# Binding methionine aminopeptidase 2 with a nanobody, one swap at a time

What is the target? It is methionine aminopeptidase 2 from Bacteroidota, possibly a single domain of it. Enzymes of this family remove the first methionine from new proteins.

MVDASKNILLSAISRIKGGIRINEIGHYIETEARKKGYLVIKNLGGHGLGKALHEEPFDLLNYKDPNDKRRFRKGTVVAIETFINTHSTLAIEQADGFTLLGNKGGFAVQHEHTLVVTDDKPIILTAVD

What does the binder hold on to? It faces a surface built mostly from loops, with a few strand residues. Greasy side chains (Leu44, Phe58, Leu61, Leu90, Ile92, Leu100) sit among acidic ones (Asp59, Asp65, Glu93) and basic ones (Lys42, Lys64, Arg70).

What is the binder? It is a nanobody of 120 residues, and its starting sequence is this:

QVQLQESGGGLVQAGGSLRLSCAASGSISRMTLIGWYRQAPGKQRELLASILRDGDTYYADSVKDRFTISRDNAKNTVYLQINSLKPEDTAVYYCNSIRYYGAGGRDNYWGQGTQVTVSS

Here is the predicted structure of the unmutated complex.
């Protein structure tokens, strides 16, 4: 499960370049998770960074929102985040105001990378070599 | 900024139905999760139903057979159909929109609420 989440994240990132639809990357993430028998958390996702820790583009989701017409733009910085789960598709905040649990339980794994969108391969800022 | 306004509440006899509306100032097609909550006097606010951008839905077990959440993107409105109402359903009903920033942060937007009173 941990390896699946990491591999899906890296494979999704490799498809990102300027002009690619944001919801196509979300569709890819869900499709690859489903092939391995997993679900994605639908109310969580990645986001843009820049002048603020959280800025446009918001809602870089792990599934295809058919109403999302946005595309990745060259030169933007984004966090791409995968939220893989065994049983749940919705994260519900608990009474402590911080903990998120799946609506149907199960096990969850999250991975992310921050990258710069280019005309070709993205520049992964959080990669460790 | 998102502003939410509930309507459609009122007084209804037990067994009756109401359709609650939540009109948004921003496009609901960009809201990741929209939900309906209720709060009776002296009780904690309770999540009833949620709807995602793709139309997928969640219901609390207490209401899943009687309540239906839906959305109309053209009217920028989310609805809660509440059927087979019981006196126990008396509460202020709120709609809520949440924007998530990964797992670490979020913004919550709440409406002012609409009163539902179910008489026996």
């Amino acid at each position: 499960m941990v390896d699946a989440s990491k591999n899906i994240l890296l494979s999704a990132i490799s498809r990102i370049k300027g002009g690619i639809r944001i919801n196509e990357i979300g569709h890819y993430i869900e499709t690859e998770a489903r092939k391995k028998g997993y679900l994605v958390i639908k109310n969580l996702g990645g986001h843009g960074l820049g002048k603020a820790l959280h800025e446009e583009p918001f809602d870089l989701l792990n599934y295809k929102d058919p109403n999302d017409k946005r595309r990745f733009r060259k030169g933007t910085v984004v966090a791409i985040e995968t939220f893989i789960n065994t049983h749940s598709t919705l994260a519900i905040e608990q009474a402590d105001g911080f903990t998120l649990l799946g609506n149907k339980g199960g096990f969850a794994v999250q991975h992310e990378h921050t990258l710069v969108v280019t005309d070709d391969k993205p520049i992964i800022l959080t990669a460790v070599d | 900024q998102v502003q939410l306004q509930e309507s459609g509440g009122g007084l209804v006899q037990a067994g009756g139905s109401l359709r609650l509306s939540c009109a948004a100032s921003g496009s609901i097609s960009r809201m990741t999760l929209i939900g309906w909550y209720r709060q009776a006097p002296g009780k904690q606010r309770e999540l009833l139903a949620s709807i995602l951008r793709d139309g997928d839905t969640y219901y609390a077990d207490s209401v899943k057979d009687r309540f239906t959440i839906s959305r109309d993107n053209a009217k920028n409105t989310v609805y809660l159909q509440i059927n087979s109402l019981k006196p126990e359903d008396t509460a202020v009903y709120y709609c809520n929109s949440i924007r998530y920033y990964g797992a670490g942060g979020r913004d919550n937007y709440w409406g002012q609420g609409t009163q539902v009173t179910v008489s026996s």

How firm is all this? Every structure and every outcome here is computed; nothing has been measured. Each trial alters the best design so far, and a swap is kept only if the new design is predicted to bind better.

## 1. Tryptophan in place of Leu33

Does tryptophan in place of the binder's Leu33 make this a weaker binder of the target? Leu33, in CDR1, rests against the target's Asn43 and Leu90.

No, a stronger one, by prediction, and the swap is kept. Trp33 holds both contacts and adds the target's Ile92. Elsewhere, the binder's Arg106 gains a hydrogen bond to the backbone of Phe98. The likely reason is that a larger aromatic side chain covers more of this greasy patch.

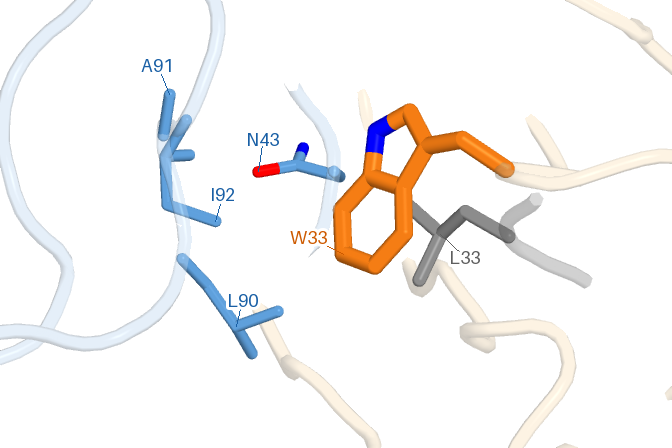
Tryptophan in place of Leu33 near the target's Asn43, Leu90, Ala91 and Ile92, with the old side chain gray, the new one orange and the target's residues blue. These views use one predicted model apiece and draw its polar contacts as dashes; a bond that most other predictions lack is treated as absent in the text.

## 2. Phenylalanine in place of Leu52

What is the expected binding outcome of phenylalanine in place of the binder's Leu52, relative to the best design so far? Leu52, in CDR2, touches the target's Lys42, Asn43 and Leu90.

Binding is likely impaired, and by a large margin, so Leu52 stays. Phe52 meets the same three residues, so the contacts do not explain the drop. Perhaps this spot is particular about side-chain shape.

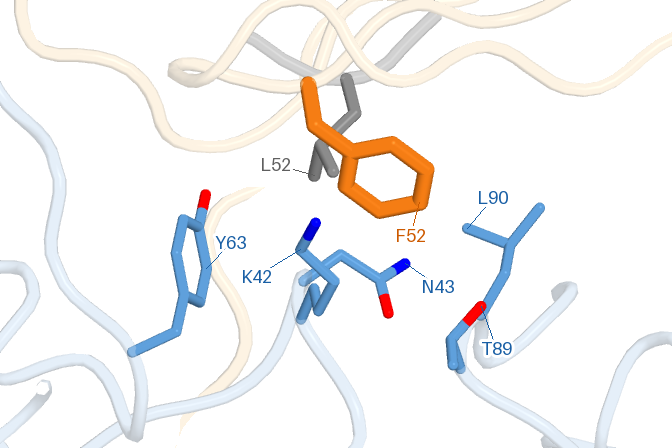
Phenylalanine in place of Leu52, with the target's Lys42, Asn43, Tyr63, Thr89 and Leu90.

## 3. Threonine in place of Tyr101

Should threonine in place of the binder's Tyr101 go into the next round? Tyr101, in CDR3, lies against the target's His47, His54 and Phe58.

No; it is predicted to undermine binding, and Tyr101 stays. Thr101 still reaches both histidines, with a hydrogen bond to His54 and another from its backbone to His47, but it loses Phe58. Threonine is small and not aromatic, which probably makes it a poor partner for that ring.

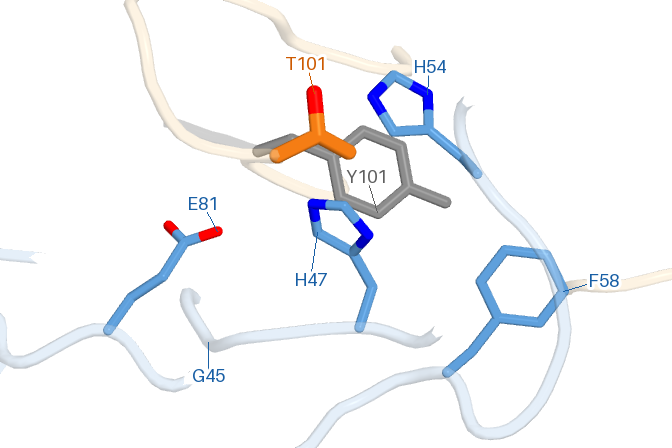
Threonine in place of Tyr101, with the target's Gly45, His47, His54, Phe58 and Glu81.

## 4. Leucine in place of Arg106

Does leucine in place of the binder's Arg106 make this a weaker binder? Arg106, in CDR3, forms a salt bridge with the target's Glu93 and hydrogen bonds to the backbone of Gly97 and Phe98.

No, binding is predicted to be about unchanged; the swap is not carried forward. Leu106 gives up the charge pairing and the hydrogen bonds, and lies against Glu93, Phe98 and Leu100 instead. Greasy contact with Phe98 and Leu100 may make up for the lost polar bonds.

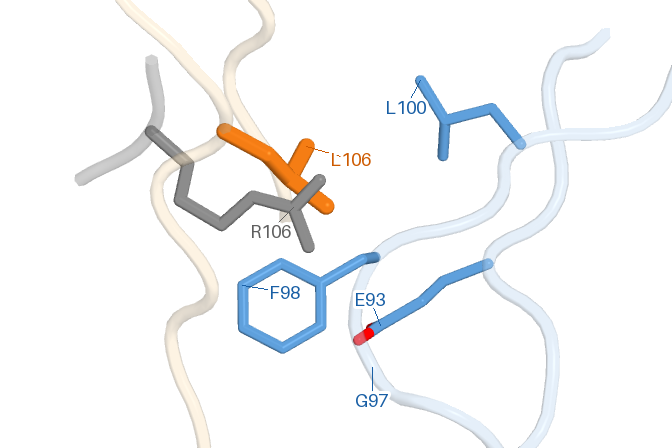
Leucine in place of Arg106, with the target's Glu93, Gly97, Phe98 and Leu100.

## 5. Arginine in place of Tyr101

How is arginine in place of the binder's Tyr101 expected to bind, relative to the best design so far? The tyrosine, as before, touches the target's His47, His54 and Phe58.

Likely much worse, so Tyr101 stays again. Arg101 keeps the two histidines, with a backbone hydrogen bond to His47, but Phe58 is lost. A long, charged chain probably replaces an aromatic ring badly here.

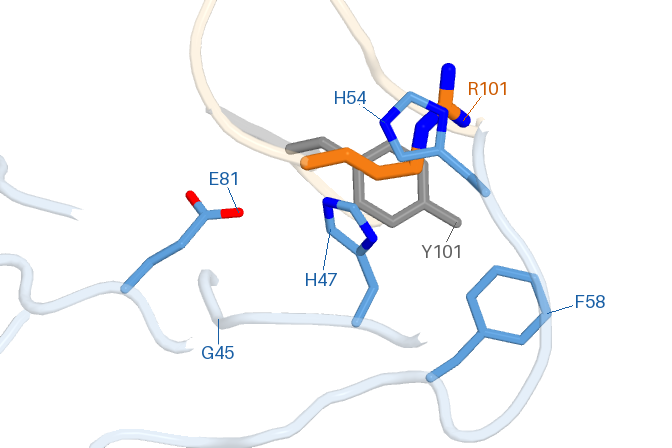
Arginine in place of Tyr101, with the target's Gly45, His47, His54, Phe58 and Glu81.

## 6. Lysine in place of Met31

Should lysine in place of the binder's Met31 go into the next round? Met31, in CDR1, has no steady contact with the target.

No; it is predicted to undermine binding badly, and Met31 stays. Yet Lys31 looks busy: it forms a salt bridge with the target's Asp65, a hydrogen bond to Tyr63, and contacts with Asp59 and Leu61. The whole binder shifts, however, and Leu52 loses Lys42, Asn43 and Leu90. The new charge pairing probably costs more than it brings.

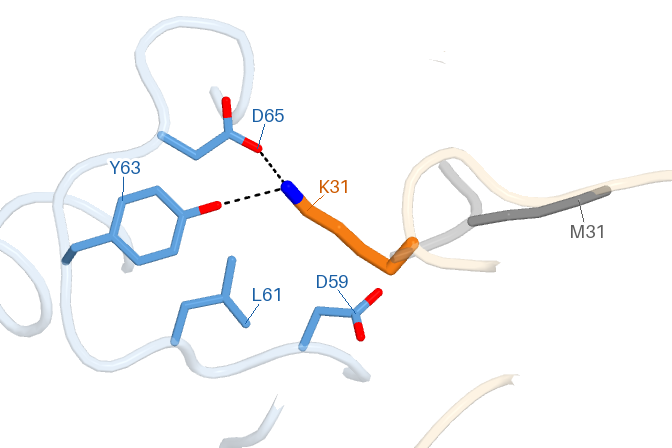
Lysine in place of Met31, with the target's Asp59, Leu61, Tyr63 and Asp65.

## 7. Alanine in place of Thr32

Does alanine in place of the binder's Thr32 make this a weaker binder? Thr32, in CDR1, touches the target's Asn43 and makes a hydrogen bond to Asp59.

Yes, weaker, by prediction, and Thr32 stays. Ala32 only grazes Asp59 and Leu61. Alanine has no polar group to offer, so the lost hydrogen bond is a likely part of the cost.

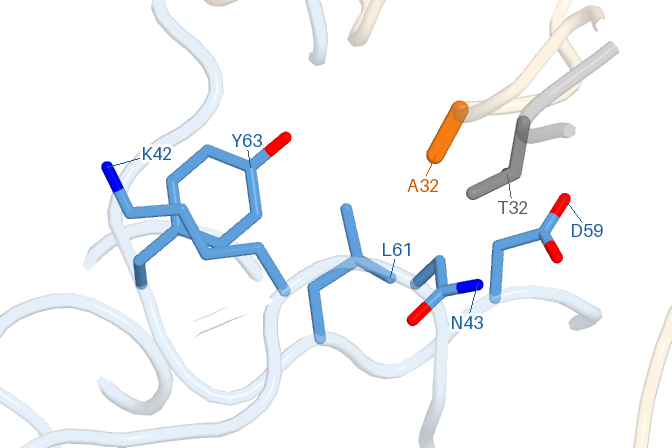
Alanine in place of Thr32, with the target's Lys42, Asn43, Asp59, Leu61 and Tyr63.

## 8. Arginine in place of Tyr100

What is the expected outcome of arginine in place of the binder's Tyr100, relative to the best design so far? Tyr100, in CDR3, lies against the target's Leu44, Glu93 and Leu100, with a hydrogen bond to Glu93.

Likely impaired, and severely, so Tyr100 stays. Arg100 gains a salt bridge with Glu93 and a backbone-to-backbone hydrogen bond with Gly45, and still touches both leucines. A charged side chain probably sits poorly beside those leucines, whatever it gains from Glu93.

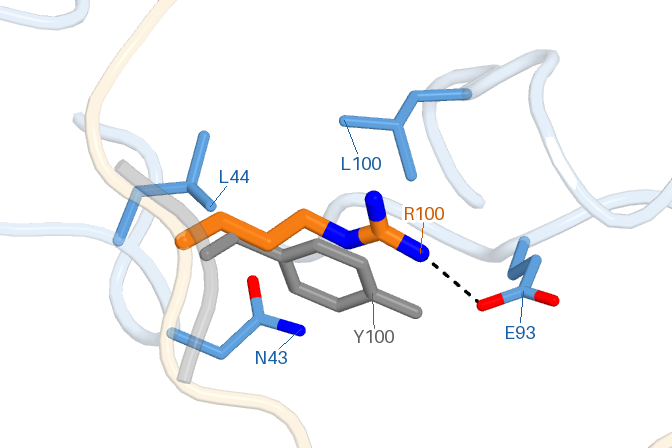
Arginine in place of Tyr100, with the target's Asn43, Leu44, Glu93 and Leu100.

## 9. Phenylalanine in place of Arg53

Should phenylalanine in place of the binder's Arg53 go into the next round? Arg53, in CDR2, forms a salt bridge with the target's Asp65.

No; it is predicted to undermine binding badly, and Arg53 stays. Phe53 lies against Asp65 and Asn67 but carries no charge. Losing the positive partner for an acidic residue is the likely cause.

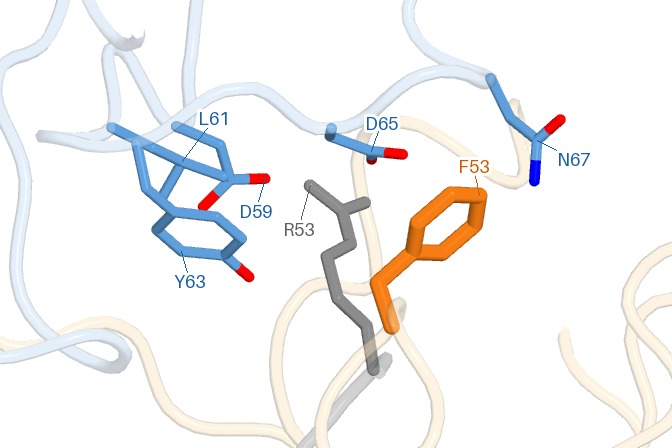
Phenylalanine in place of Arg53, with the target's Asp59, Leu61, Tyr63, Asp65 and Asn67.

## 10. Isoleucine in place of Tyr100

Does isoleucine in place of the binder's Tyr100 make this a weaker binder? The tyrosine, again, touches the target's Leu44, Glu93 and Leu100 and makes a hydrogen bond to Glu93.

No, binding is predicted to be about unchanged, and Tyr100 stays. Ile100 loses Glu93 but keeps both leucines. An uncharged, greasy side chain probably suits them well enough to offset the missing hydrogen bond.

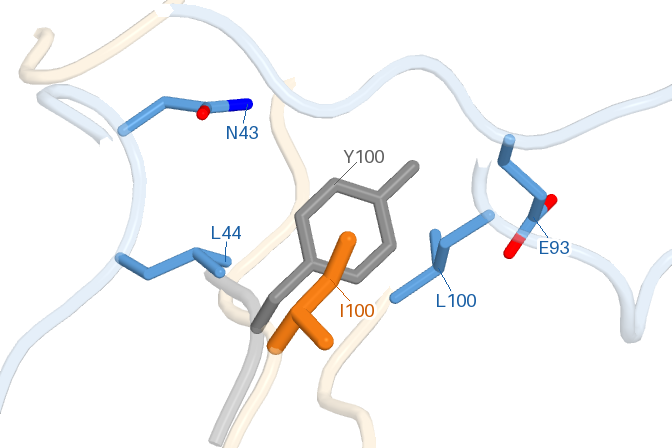
Isoleucine in place of Tyr100, with the target's Asn43, Leu44, Glu93 and Leu100.

## 11. Isoleucine in place of Leu52

How is isoleucine in place of the binder's Leu52 expected to bind, relative to the best design so far? Leu52 touches the target's Lys42, Asn43 and Leu90.

Likely worse, so Leu52 stays. Ile52 meets the same three residues, though Trp33 loses Leu90 and Tyr101 loses Phe58. Isoleucine is as greasy as leucine and similar in size, so shape may again be what matters.

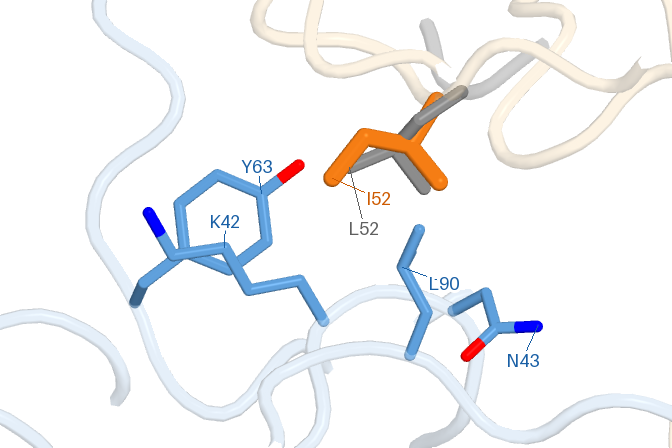
Isoleucine in place of Leu52, with the target's Lys42, Asn43, Tyr63 and Leu90.

## 12. Glycine in place of Ile98

Should glycine in place of the binder's Ile98 go into the next round? Ile98, in CDR3, makes only slight contact with the target's Glu93.

No; it is predicted to undermine binding, and Ile98 stays. Gly98 has no steady contact, and Tyr101 loses Phe58. So little direct contact was at stake that the contacts explain the result poorly; glycine's extra flexibility in the loop may contribute.

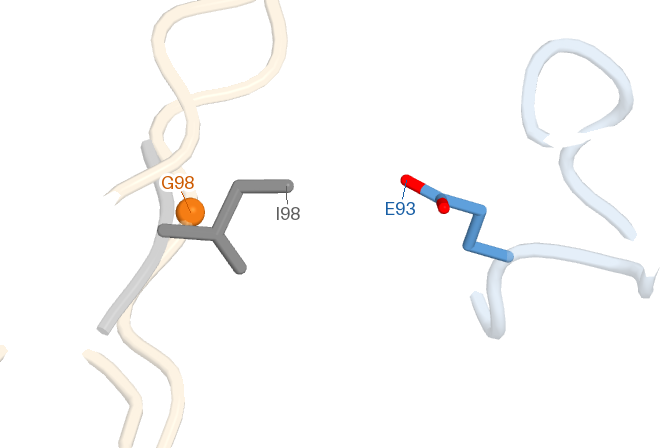
Glycine in place of Ile98, with the target's Glu93.

## 13. Glutamine in place of Gly105

Does glutamine in place of the binder's Gly105 make this a weaker binder? Gly105, in CDR3, just grazes the target's His54.

No, a stronger one, by prediction, and the swap is kept alongside Trp33. Gln105 lies squarely against His54. Glycine has no side chain to offer, so the added contact is the likely gain.

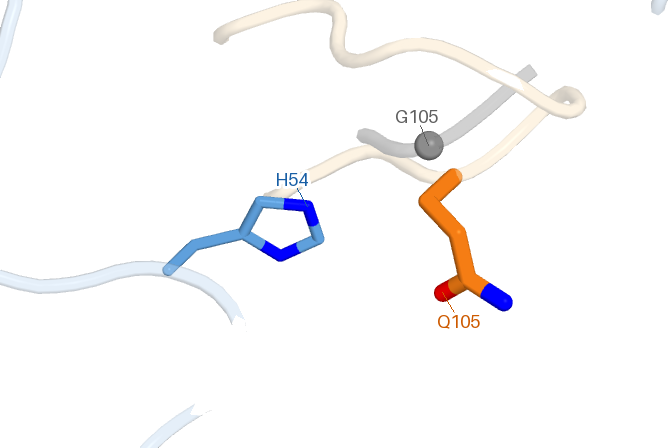
Glutamine in place of Gly105, with the target's His54.

## 14. Asparagine in place of Thr32

What is the expected outcome of asparagine in place of the binder's Thr32, relative to the best design so far? Thr32 touches the target's Asn43 and makes a hydrogen bond to Asp59.

Likely improved, and the swap is kept. Asn32 makes hydrogen bonds to Tyr63 and to the backbone of Lys42, and touches Leu61 and Tyr63. Nearby, Arg30 gains a salt bridge with Asp59 while Arg53 loses its own, and Trp33 gives up Leu90 and Ile92. A longer polar side chain probably finds more partners here.

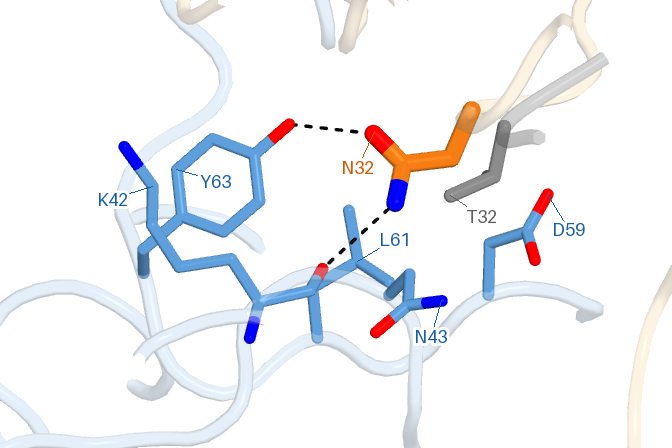
Asparagine in place of Thr32, with the target's Lys42, Asn43, Asp59, Leu61 and Tyr63.

## 15. Lysine in place of Arg99

Should lysine in place of the binder's Arg99 go into the next round? Arg99, in CDR3, lies against the target's Phe58 and forms a salt bridge with Asp59.

No; it is predicted to undermine binding badly, and Arg99 stays. Lys99 keeps Phe58 but loses the salt bridge, and Arg30 loses its own bridge to Asp59. Lysine carries the same charge, so positive charge alone is apparently not enough.

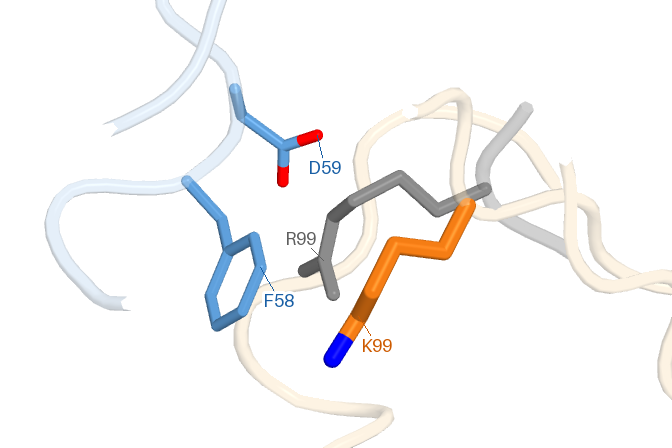
Lysine in place of Arg99, with the target's Phe58 and Asp59.

## 16. Tryptophan in place of Asp54

Does tryptophan in place of the binder's Asp54 make this a weaker binder? Asp54, in CDR2, forms a salt bridge with the target's Lys42 and touches Tyr63.

Yes, much weaker, by prediction, and Asp54 stays. Trp54 turns to Asp65 and Asn67, with a hydrogen bond to Asp65. Losing the negative partner for Lys42 is the likely cause.

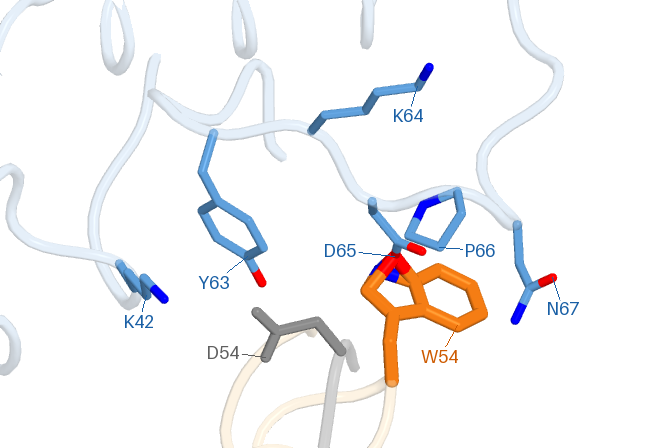
Tryptophan in place of Asp54, with the target's Lys42, Tyr63, Lys64, Asp65, Pro66 and Asn67.

## Where does the design end up?

The overall best design carries three swaps: Trp33, Gln105 and Asn32. It is predicted to bind far better than the start.

QVQLQESGGGLVQAGGSLRLSCAASGSISRMNWIGWYRQAPGKQRELLASILRDGDTYYADSVKDRFTISRDNAKNTVYLQINSLKPEDTAVYYCNSIRYYGAGQRDNYWGQGTQVTVSS

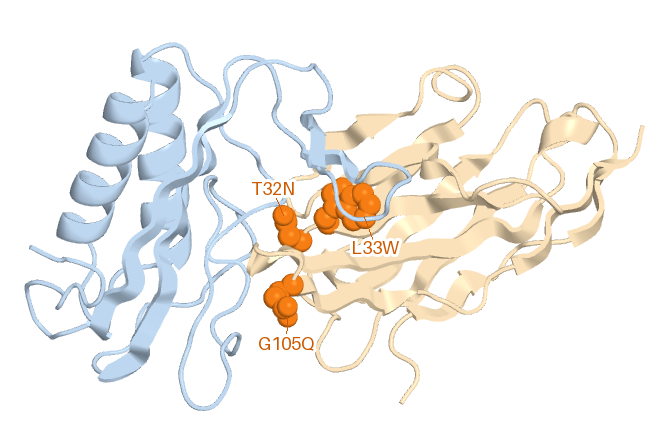
The whole final complex, with the target pale blue, the binder pale orange and the side chains that differ from the start as orange spheres.

## What does this target want from a binder?

Which charges do the predictions favor? They favor arginine at binder position 53, facing Asp65, and at 99, facing Asp59 and Phe58, where lysine falls short. They favor aspartate at 54, facing Lys42.

Where do greasy or aromatic side chains belong? Tryptophan is favored at 33 and tyrosine at 101, near Phe58. Position 100 accepts tyrosine or isoleucine beside Leu44 and Leu100, but not arginine. Position 52 favors leucine over both phenylalanine and isoleucine, for reasons the contacts leave open.

Where does polarity help? Asparagine is favored at 32 and glutamine at 105, by His54. Position 106 is tolerant: arginine and leucine are predicted to do about equally well.

What should be avoided? The predictions count against lysine at 31, despite its many new contacts, and against glycine at 98. A new salt bridge is no guarantee of a gain if it shifts the binder or puts charge beside leucines.